Biochemist: The target is Armadillo repeat-containing protein 1, possibly just one domain of it: MASAESDALAVVTQLKELASDPMNRRAIVQDQGCLPGLILFLDHSNPQVVYAALLAIRYLAECRANREKLKEELGMMVSLQKVLDQAAGVCVRTLC

The starting binder is a nanobody, numbered sequentially along its chain: QVQLQESGGGLVQAGGSLRLSCAASGTTETPFMAGWYRQAPGKEREFVATILTSGASRYADSVKGRFTISRDNAKNTVYLQMNSLKPEDTAVYYCAVFYYSGGSTLYWGQGTQVTVSS

Backbone model:
């Protein structure tokens, strides 16, 4: 089914799975569309989309070279507070 | 308006090969994620393969080692090379692309039929 909610879950699920492979992490963060896309998913109304986006970010942050870029892009996100209220306690601020 | 045109489907004997193509028009933007999904009669659409702009790719377990996704950004085209085809691969194959400018929505093609005879 091609609903906007279903499509968001499909995209962020594939991104999370790609990020789970350490070999992909650097390239994913350097992709011009990746971090803006993750920011949009973190503000999504479906908590499954938000959880998958959080997992993707956690995987990407396991690459130490990515952490400065993630801090720059994610540290300005109002959506991170909303995510902390909805999810099981992942603290992106610590990674920043 | 982004439009996707799939091609390359058809009838093929088990063990054979097909190459699907998906050409995007209506934009010069390269999609940050592209992929292939398929739907067999009476079943839900399932993930087949995906590829990022960087070339990072991922496959469903049922197609690993047989299918290869690739992209040609200059032609704004995504490919799926399907080798060692099985009757179980029979489905309508859909191309999907995701653009940053498109929000949280995938753009879908109309689909191309792949039929694998035993």
């Amino acid at each position: 089914m091609a609903s906007a909610e279903s499509d968001a879950l499909a995209v962020v699920t594939q991104l999370k799975e790609l990020a789970s492979d350490p070999m992909n992490r650097r390239a994913i963060v350097q992709d011009q569309g990746c971090l803006p896309g993750l920011i949009l998913f973190l503000d999504h109304s479906n908590p499954q989309v938000v959880y998958a986006a959080l997992l993707a970010i956690r995987y990407l942050a396991e690459c130490r070279a990515n952490r400065e870029k993630l801090k720059e892009e994610l540290g300005m996100m109002v959506s991170l507070q909303k995510v902390l209220d909805q999810a099981a306690g992942v603290c992106v601020r610590t990674l920043c | 308006q982004v439009q996707l045109q799939e091609s390359g489907g058809g009838l093929v004997q088990a063990g054979g090969s097909l190459r699907l193509s998906c050409a995007a028009s209506g934009t010069t933007e390269t999609p940050f994620m592209a992929g292939w999904y398929r739907q067999a009669p009476g079943k839900e659409r399932e993930f087949v393969a995906t590829i990022l702009t960087s070339g990072a790719s991922r496959y469903a377990d049922s197609v690993k080692g047989r299918f290869t996704i690739s992209r040609d950004n200059a032609k704004n085209t995504v490919y799926l090379q399907m080798n060692s085809l099985k009757p179980e691969d029979t489905a309508v194959y859909y191309c999907a692309v995701f653009y940053y400018s498109g929000g949280s929505t995938l753009y879908w093609g109309q689909g191309t039929q792949v039929t694998v005879s035993s």

How does it sit?

Structural biologist: All three CDR loops and a few framework residues meet a mostly helical surface, which includes the target's nonpolar Val11, Leu18 and Phe41 and polar Asp7, Gln14 and Asp31. Every structure and binding effect here is computed, not measured.

Biochemist: Take phenylalanine 32 to leucine, in CDR1. The ring lies against target Asp31, Gly33 and Cys34. Should I worry about binding?

Structural biologist: Yes, it is predicted to worsen greatly. No reliable pose emerges, but leucine may cover that patch less well than a flat ring.

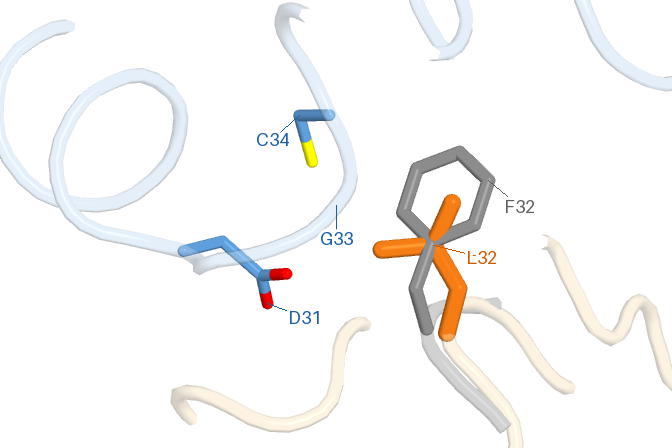
Phenylalanine 32 to leucine, with the old side chain gray, the new one orange, and target Asp31, Gly33 and Cys34 blue. In every panel, a dashed line is a polar contact in that particular model; the description keeps to bonds found in a majority of the models.

Biochemist: Do alanine 56 to glutamine, tyrosine 100 to histidine and serine 104 to isoleucine improve the fit? Ala56 touches target Asn24, Tyr100 meets target Gly33, and Ser104 grazes target Ala8 and its surroundings.

Structural biologist: No, predicted binding worsens. The placement is uncertain, and no single mutation can be blamed.

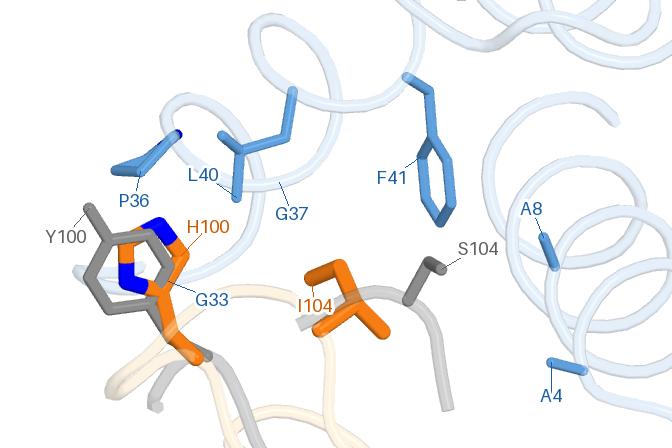
Tyrosine 100 to histidine and serine 104 to isoleucine, near target Ala8, Gly33 and Phe41.

Biochemist: Consider arginine 58 to tyrosine, phenylalanine 98 to tyrosine and leucine 106 to phenylalanine. Arg58 hydrogen-bonds to target Gln14 and lies along Glu17 and Leu18. Phe98 contacts target Val11 and Phe41, and Leu106 target Asp7 and Val11. Does this variant match, exceed or fall short of the running best?

Structural biologist: It falls far short in the prediction, with no dependable pose. Lost hydrogen bonding or crowding around target Val11 could contribute.

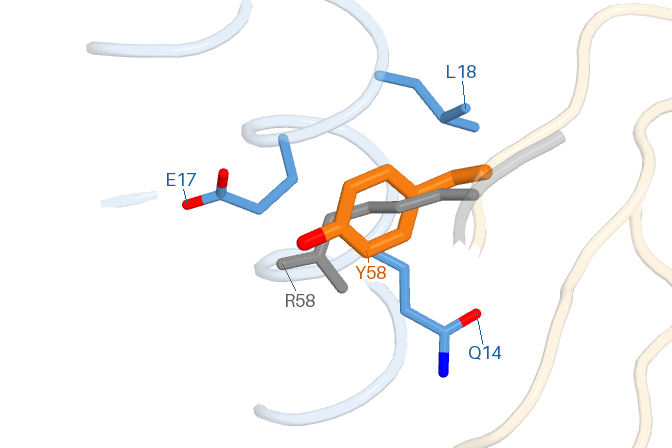
Arginine 58 to tyrosine, beside target Gln14, Glu17 and Leu18.

Biochemist: Is combining serine 54 to alanine, arginine 58 to valine and serine 104 to threonine an upgrade or a downgrade? Ser54 only brushes target Ala27 and Asp31, so Arg58 has the main contacts.

Structural biologist: A predicted downgrade. The pose is unresolved, though valine cannot replace arginine's hydrogen bond, which may matter.

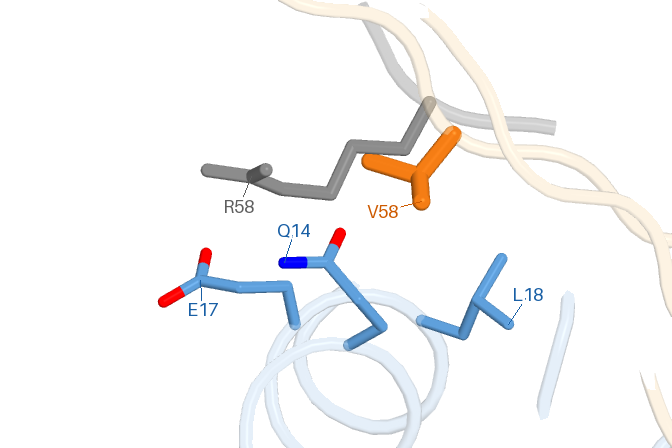
Arginine 58 to valine, beside target Gln14, Glu17 and Leu18.

Biochemist: Does binding rise after threonine 50 to tyrosine, arginine 58 to asparagine and glycine 103 to methionine? Thr50, like Arg58, touches target Gln14, while Gly103 skims target Leu40.

Structural biologist: No, computed binding falls sharply, without a trustworthy pose. Changing two neighbors of target Gln14 may disrupt that patch.

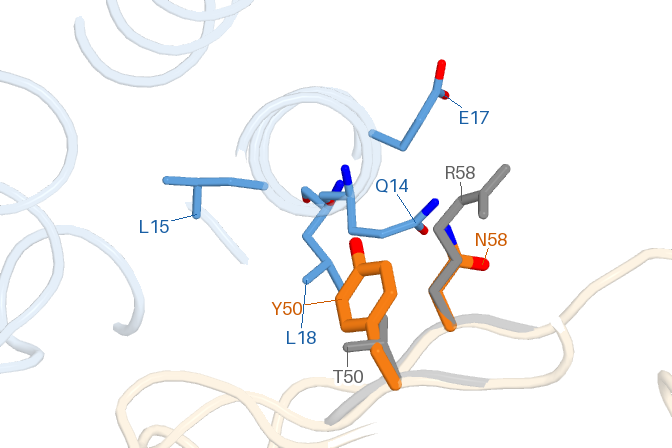
Threonine 50 to tyrosine and arginine 58 to asparagine, overlaid on the earlier pose near target Gln14 and Leu18.

Biochemist: What about leucine 106 to isoleucine alone, in CDR3 against target Asp7 and Val11? Is that a risk?

Structural biologist: Yes, binding is predicted to be much weaker. The nanobody has no clear placement; perhaps branching nearer the backbone fits poorly against this helix.

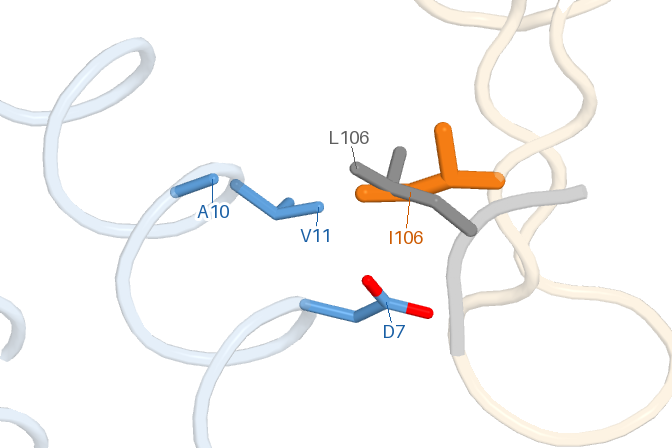
Leucine 106 to isoleucine, near target Asp7, Ala10 and Val11.

Biochemist: Does phenylalanine 98 to glutamate improve complementarity where the CDR3 ring meets target Val11 and Phe41?

Structural biologist: No, modelled binding is far worse, and no pose is convincing. Burying a charge against nonpolar side chains is probably costly.

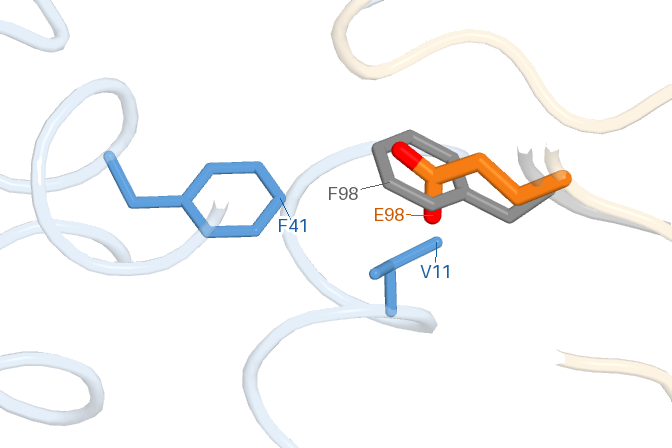
Phenylalanine 98 to glutamate, near target Val11 and Phe41.

Biochemist: Thr53, in CDR2, hardly reaches target Asp31. How does threonine 53 to tryptophan compare with the running best?

Structural biologist: It is predicted to fall short. There are no reliable contacts to explain why.

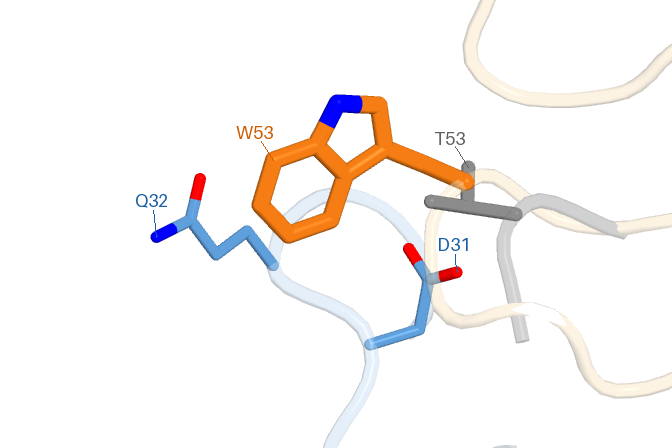
Threonine 53 to tryptophan, near target Asp31 and Gln32.

Biochemist: Take serine 54 to tyrosine, arginine 58 to glycine and threonine 105 to phenylalanine. Ser54 and Thr105 graze target Asp31 and Asp7 respectively, and Arg58 bonds to target Gln14. Upgrade or downgrade?

Structural biologist: A downgrade, as computed. The geometry is uncertain, but the added rings apparently fail to offset losing arginine's side chain.

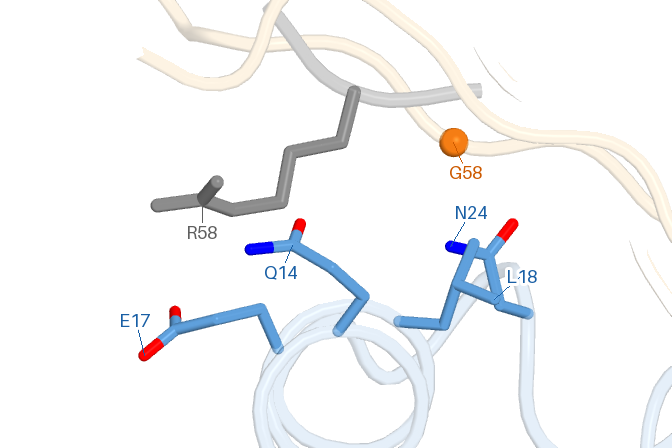
Arginine 58 to glycine, near target Gln14, Glu17 and Leu18.

Biochemist: Does binding rise with tyrosine 100 to valine? That CDR3 ring rests on target Gly33.

Structural biologist: Yes, predicted binding rises greatly, making this the running best. Val100 touches both Gly33 and Pro36 of the target. The binder's Ser54 backbone now hydrogen-bonds to target Asp31, Ser104 forms a backbone-to-backbone bond with target Ala8, and Thr105 meets target Ala4. The smaller side chain probably lets the loops settle closer.

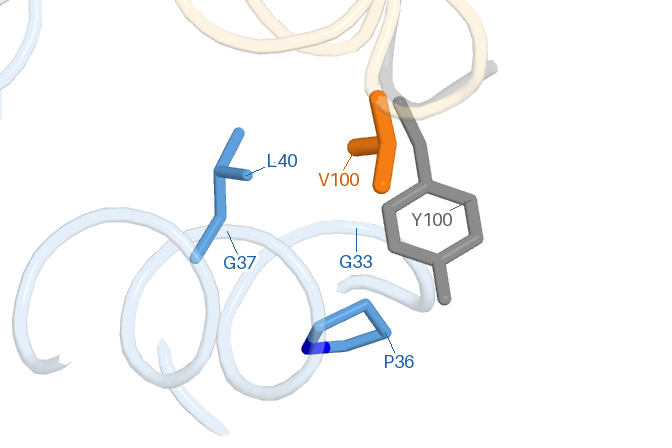
Tyrosine 100 to valine, near target Gly33 and Pro36.

Biochemist: With Val100 kept, should methionine 33 to leucine worry me? This CDR1 residue nestles against target Val11, Gln14 and Leu15.

Structural biologist: Yes, binding is expected to weaken. Leucine only skims those three, and binder Ala56 loses target Asn24. Methionine's longer, flexible chain seems to reach better.

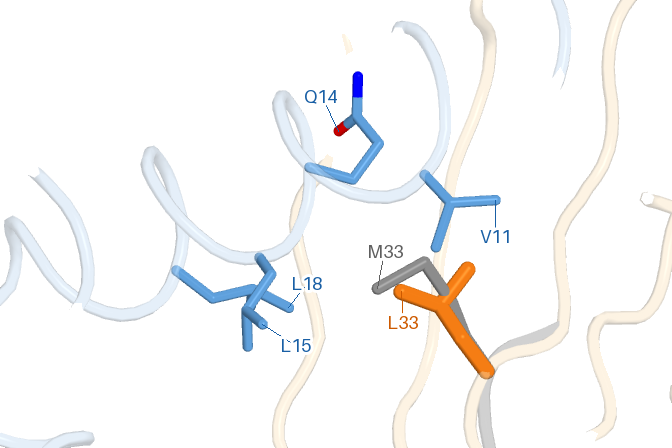
Methionine 33 to leucine, near target Val11, Gln14 and Leu15.

Biochemist: Does phenylalanine 32 to leucine improve the fit in this background? The ring now touches target Leu15 as well as Asp31, Gly33 and Cys34.

Structural biologist: No, predicted binding worsens. Leucine keeps only target Gly33 and Cys34, and the backbone bond to target Ala8 disappears. The ring's breadth likely matters.

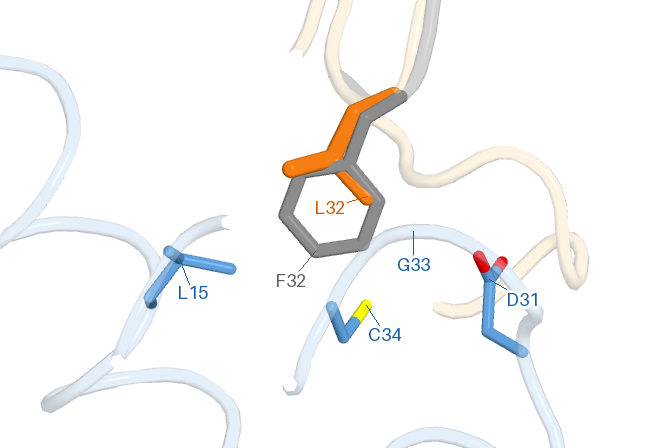
Phenylalanine 32 to leucine, near target Leu15, Asp31, Gly33 and Cys34.

Biochemist: Now combine threonine 53 to alanine, arginine 58 to tyrosine and phenylalanine 98 to threonine. Thr53's backbone bonds to target Asp31, Arg58 bonds to target Gln14, and Phe98 touches target Val11, Leu40 and Phe41. Does this match, beat or trail the running best?

Structural biologist: It trails far behind in the prediction, with no credible pose. A polar and a nonpolar anchor may both be weakened.

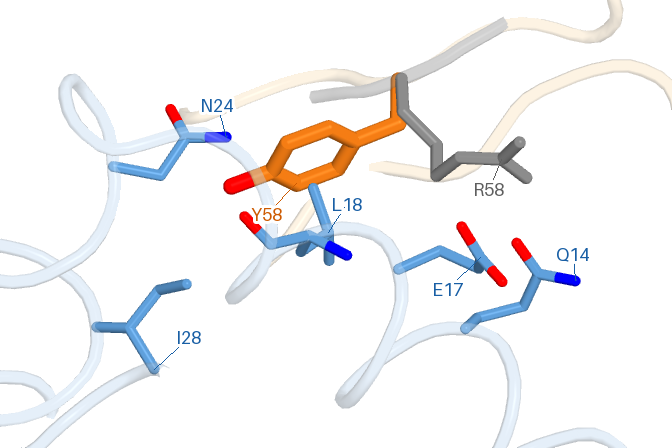
Arginine 58 to tyrosine, overlaid on the earlier pose near target Gln14, Glu17 and Leu18.

Biochemist: Is phenylalanine 32 to tyrosine an upgrade or a downgrade? It adds a hydroxyl to the ring touching target Leu15, Asp31, Gly33 and Cys34.

Structural biologist: A large predicted downgrade. Tyrosine keeps three of those contacts but loses Leu15, while CDR3 loses backbone bonds to target Asp7 and Ala8 and contact with Ala4. Accommodating the polar hydroxyl may shift the nanobody.

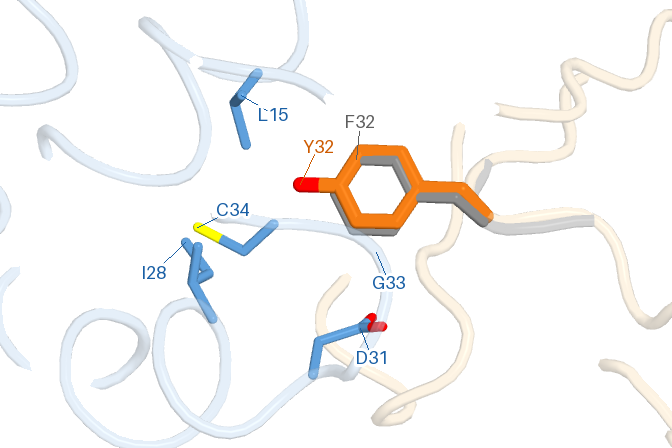
Phenylalanine 32 to tyrosine, near target Leu15, Ile28, Asp31 and Cys34.

Biochemist: Does binding rise after threonine 53 to serine, serine 54 to glycine and alanine 56 to valine? In CDR2, the first two bond to target Asp31 through their backbones, and Ala56 touches target Asn24.

Structural biologist: Yes, predicted binding rises, and this becomes the running best. Both backbone bonds persist, Ser53 adds a side-chain bond to target Asp31, and Val56 spans target Asn24, Ala27 and Ile28. Ser104 gains packing against target Ala8, though Thr50 loses target Gln14 and Thr105 loses target Ala4. The extra bond and nonpolar surface plausibly help, but the mutations' contributions cannot be separated.

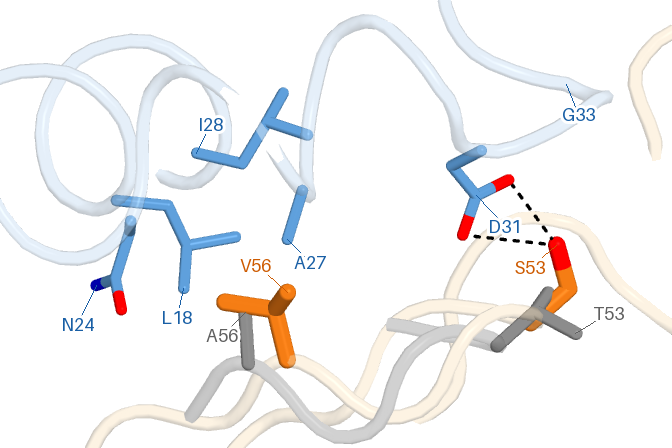
Alanine 56 to valine and threonine 53 to serine, near target Asn24, Ala27, Ile28 and Asp31.

Biochemist: Carrying those forward, is arginine 58 to tyrosine alone a concern? Arginine still bonds to target Gln14 and lies along Glu17 and Leu18.

Structural biologist: Yes, modelled binding drops steeply. Tyrosine retains the packing but not the hydrogen bond, and binder Met33 loses target Leu15. That suggests packing alone is insufficient here.

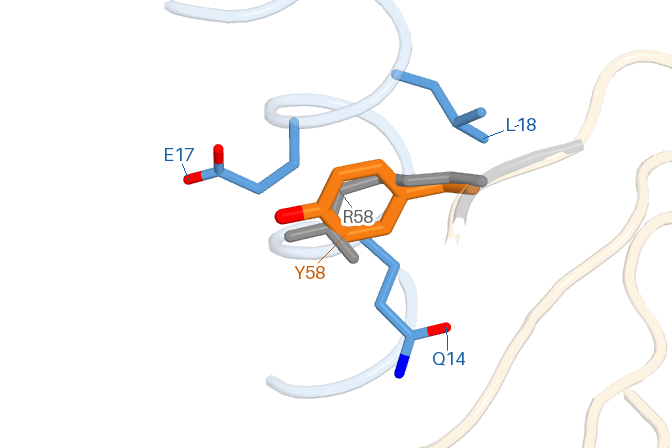
Arginine 58 to tyrosine, beside target Gln14, Glu17 and Leu18.

Biochemist: Do leucine 52 to isoleucine, arginine 58 to threonine and phenylalanine 98 to valine improve complementarity? Leu52 touches target Leu18 and Ile28, and the other two have the contacts already described.

Structural biologist: No, predicted binding is far worse. Ile52 meets target Ile28, Asp31 and Cys34, but Thr58 keeps only target Leu18, and Val98 only target Val11. Binder Phe32 and Val56 also lose contacts, while Ser104 and Trp108 gain some. The shorter side chains at 58 and 98 may be responsible, though neither is isolated.

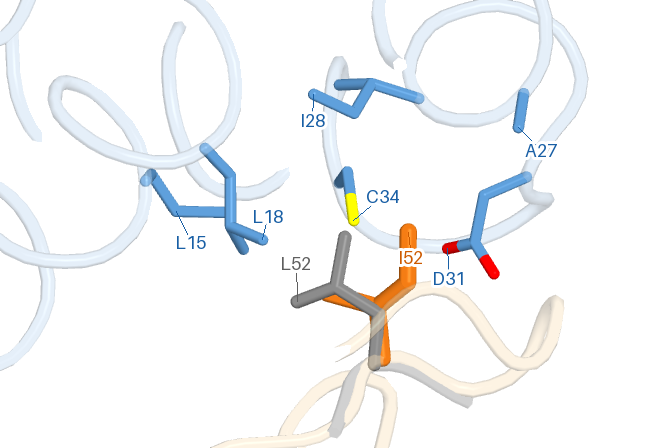
Leucine 52 to isoleucine, near target Leu18, Ile28, Asp31 and Cys34.

Biochemist: Which design is best overall?

Structural biologist: The one with tyrosine 100 to valine, threonine 53 to serine, serine 54 to glycine and alanine 56 to valine. It has a confidently modelled interface and is predicted to bind far better than the start: QVQLQESGGGLVQAGGSLRLSCAASGTTETPFMAGWYRQAPGKEREFVATILSGGVSRYADSVKGRFTISRDNAKNTVYLQMNSLKPEDTAVYYCAVFYVSGGSTLYWGQGTQVTVSS

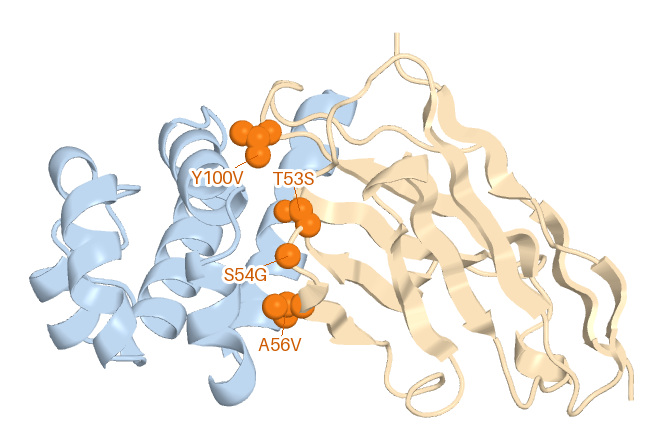
The final complex, with the target pale blue, the binder pale orange and the mutated side chains as orange spheres.

Biochemist: So what does this target want from a binder?

Structural biologist: The predictions favor a nonpolar core: Phe32 against target Leu15 and Cys34, flexible Met33 reaching target Val11 and Leu15, Phe98 over target Val11, Leu40 and Phe41, and Leu106 beside target Asp7 and Val11. Around it, they favor Arg58 bonding to target Gln14 and compact valine at 100 by target Gly33 and Pro36. In CDR2 they prefer, as a set, small Ser53 and Gly54 bonding to target Asp31, with Val56 joining Leu52 on target Ile28.

They argue against a hydroxyl or a smaller side chain at binder position 32, a negative charge at 98, tryptophan at 53 and giving up Arg58. Even conservative swaps, such as leucine at 33 or isoleucine at 106, are predicted to weaken binding.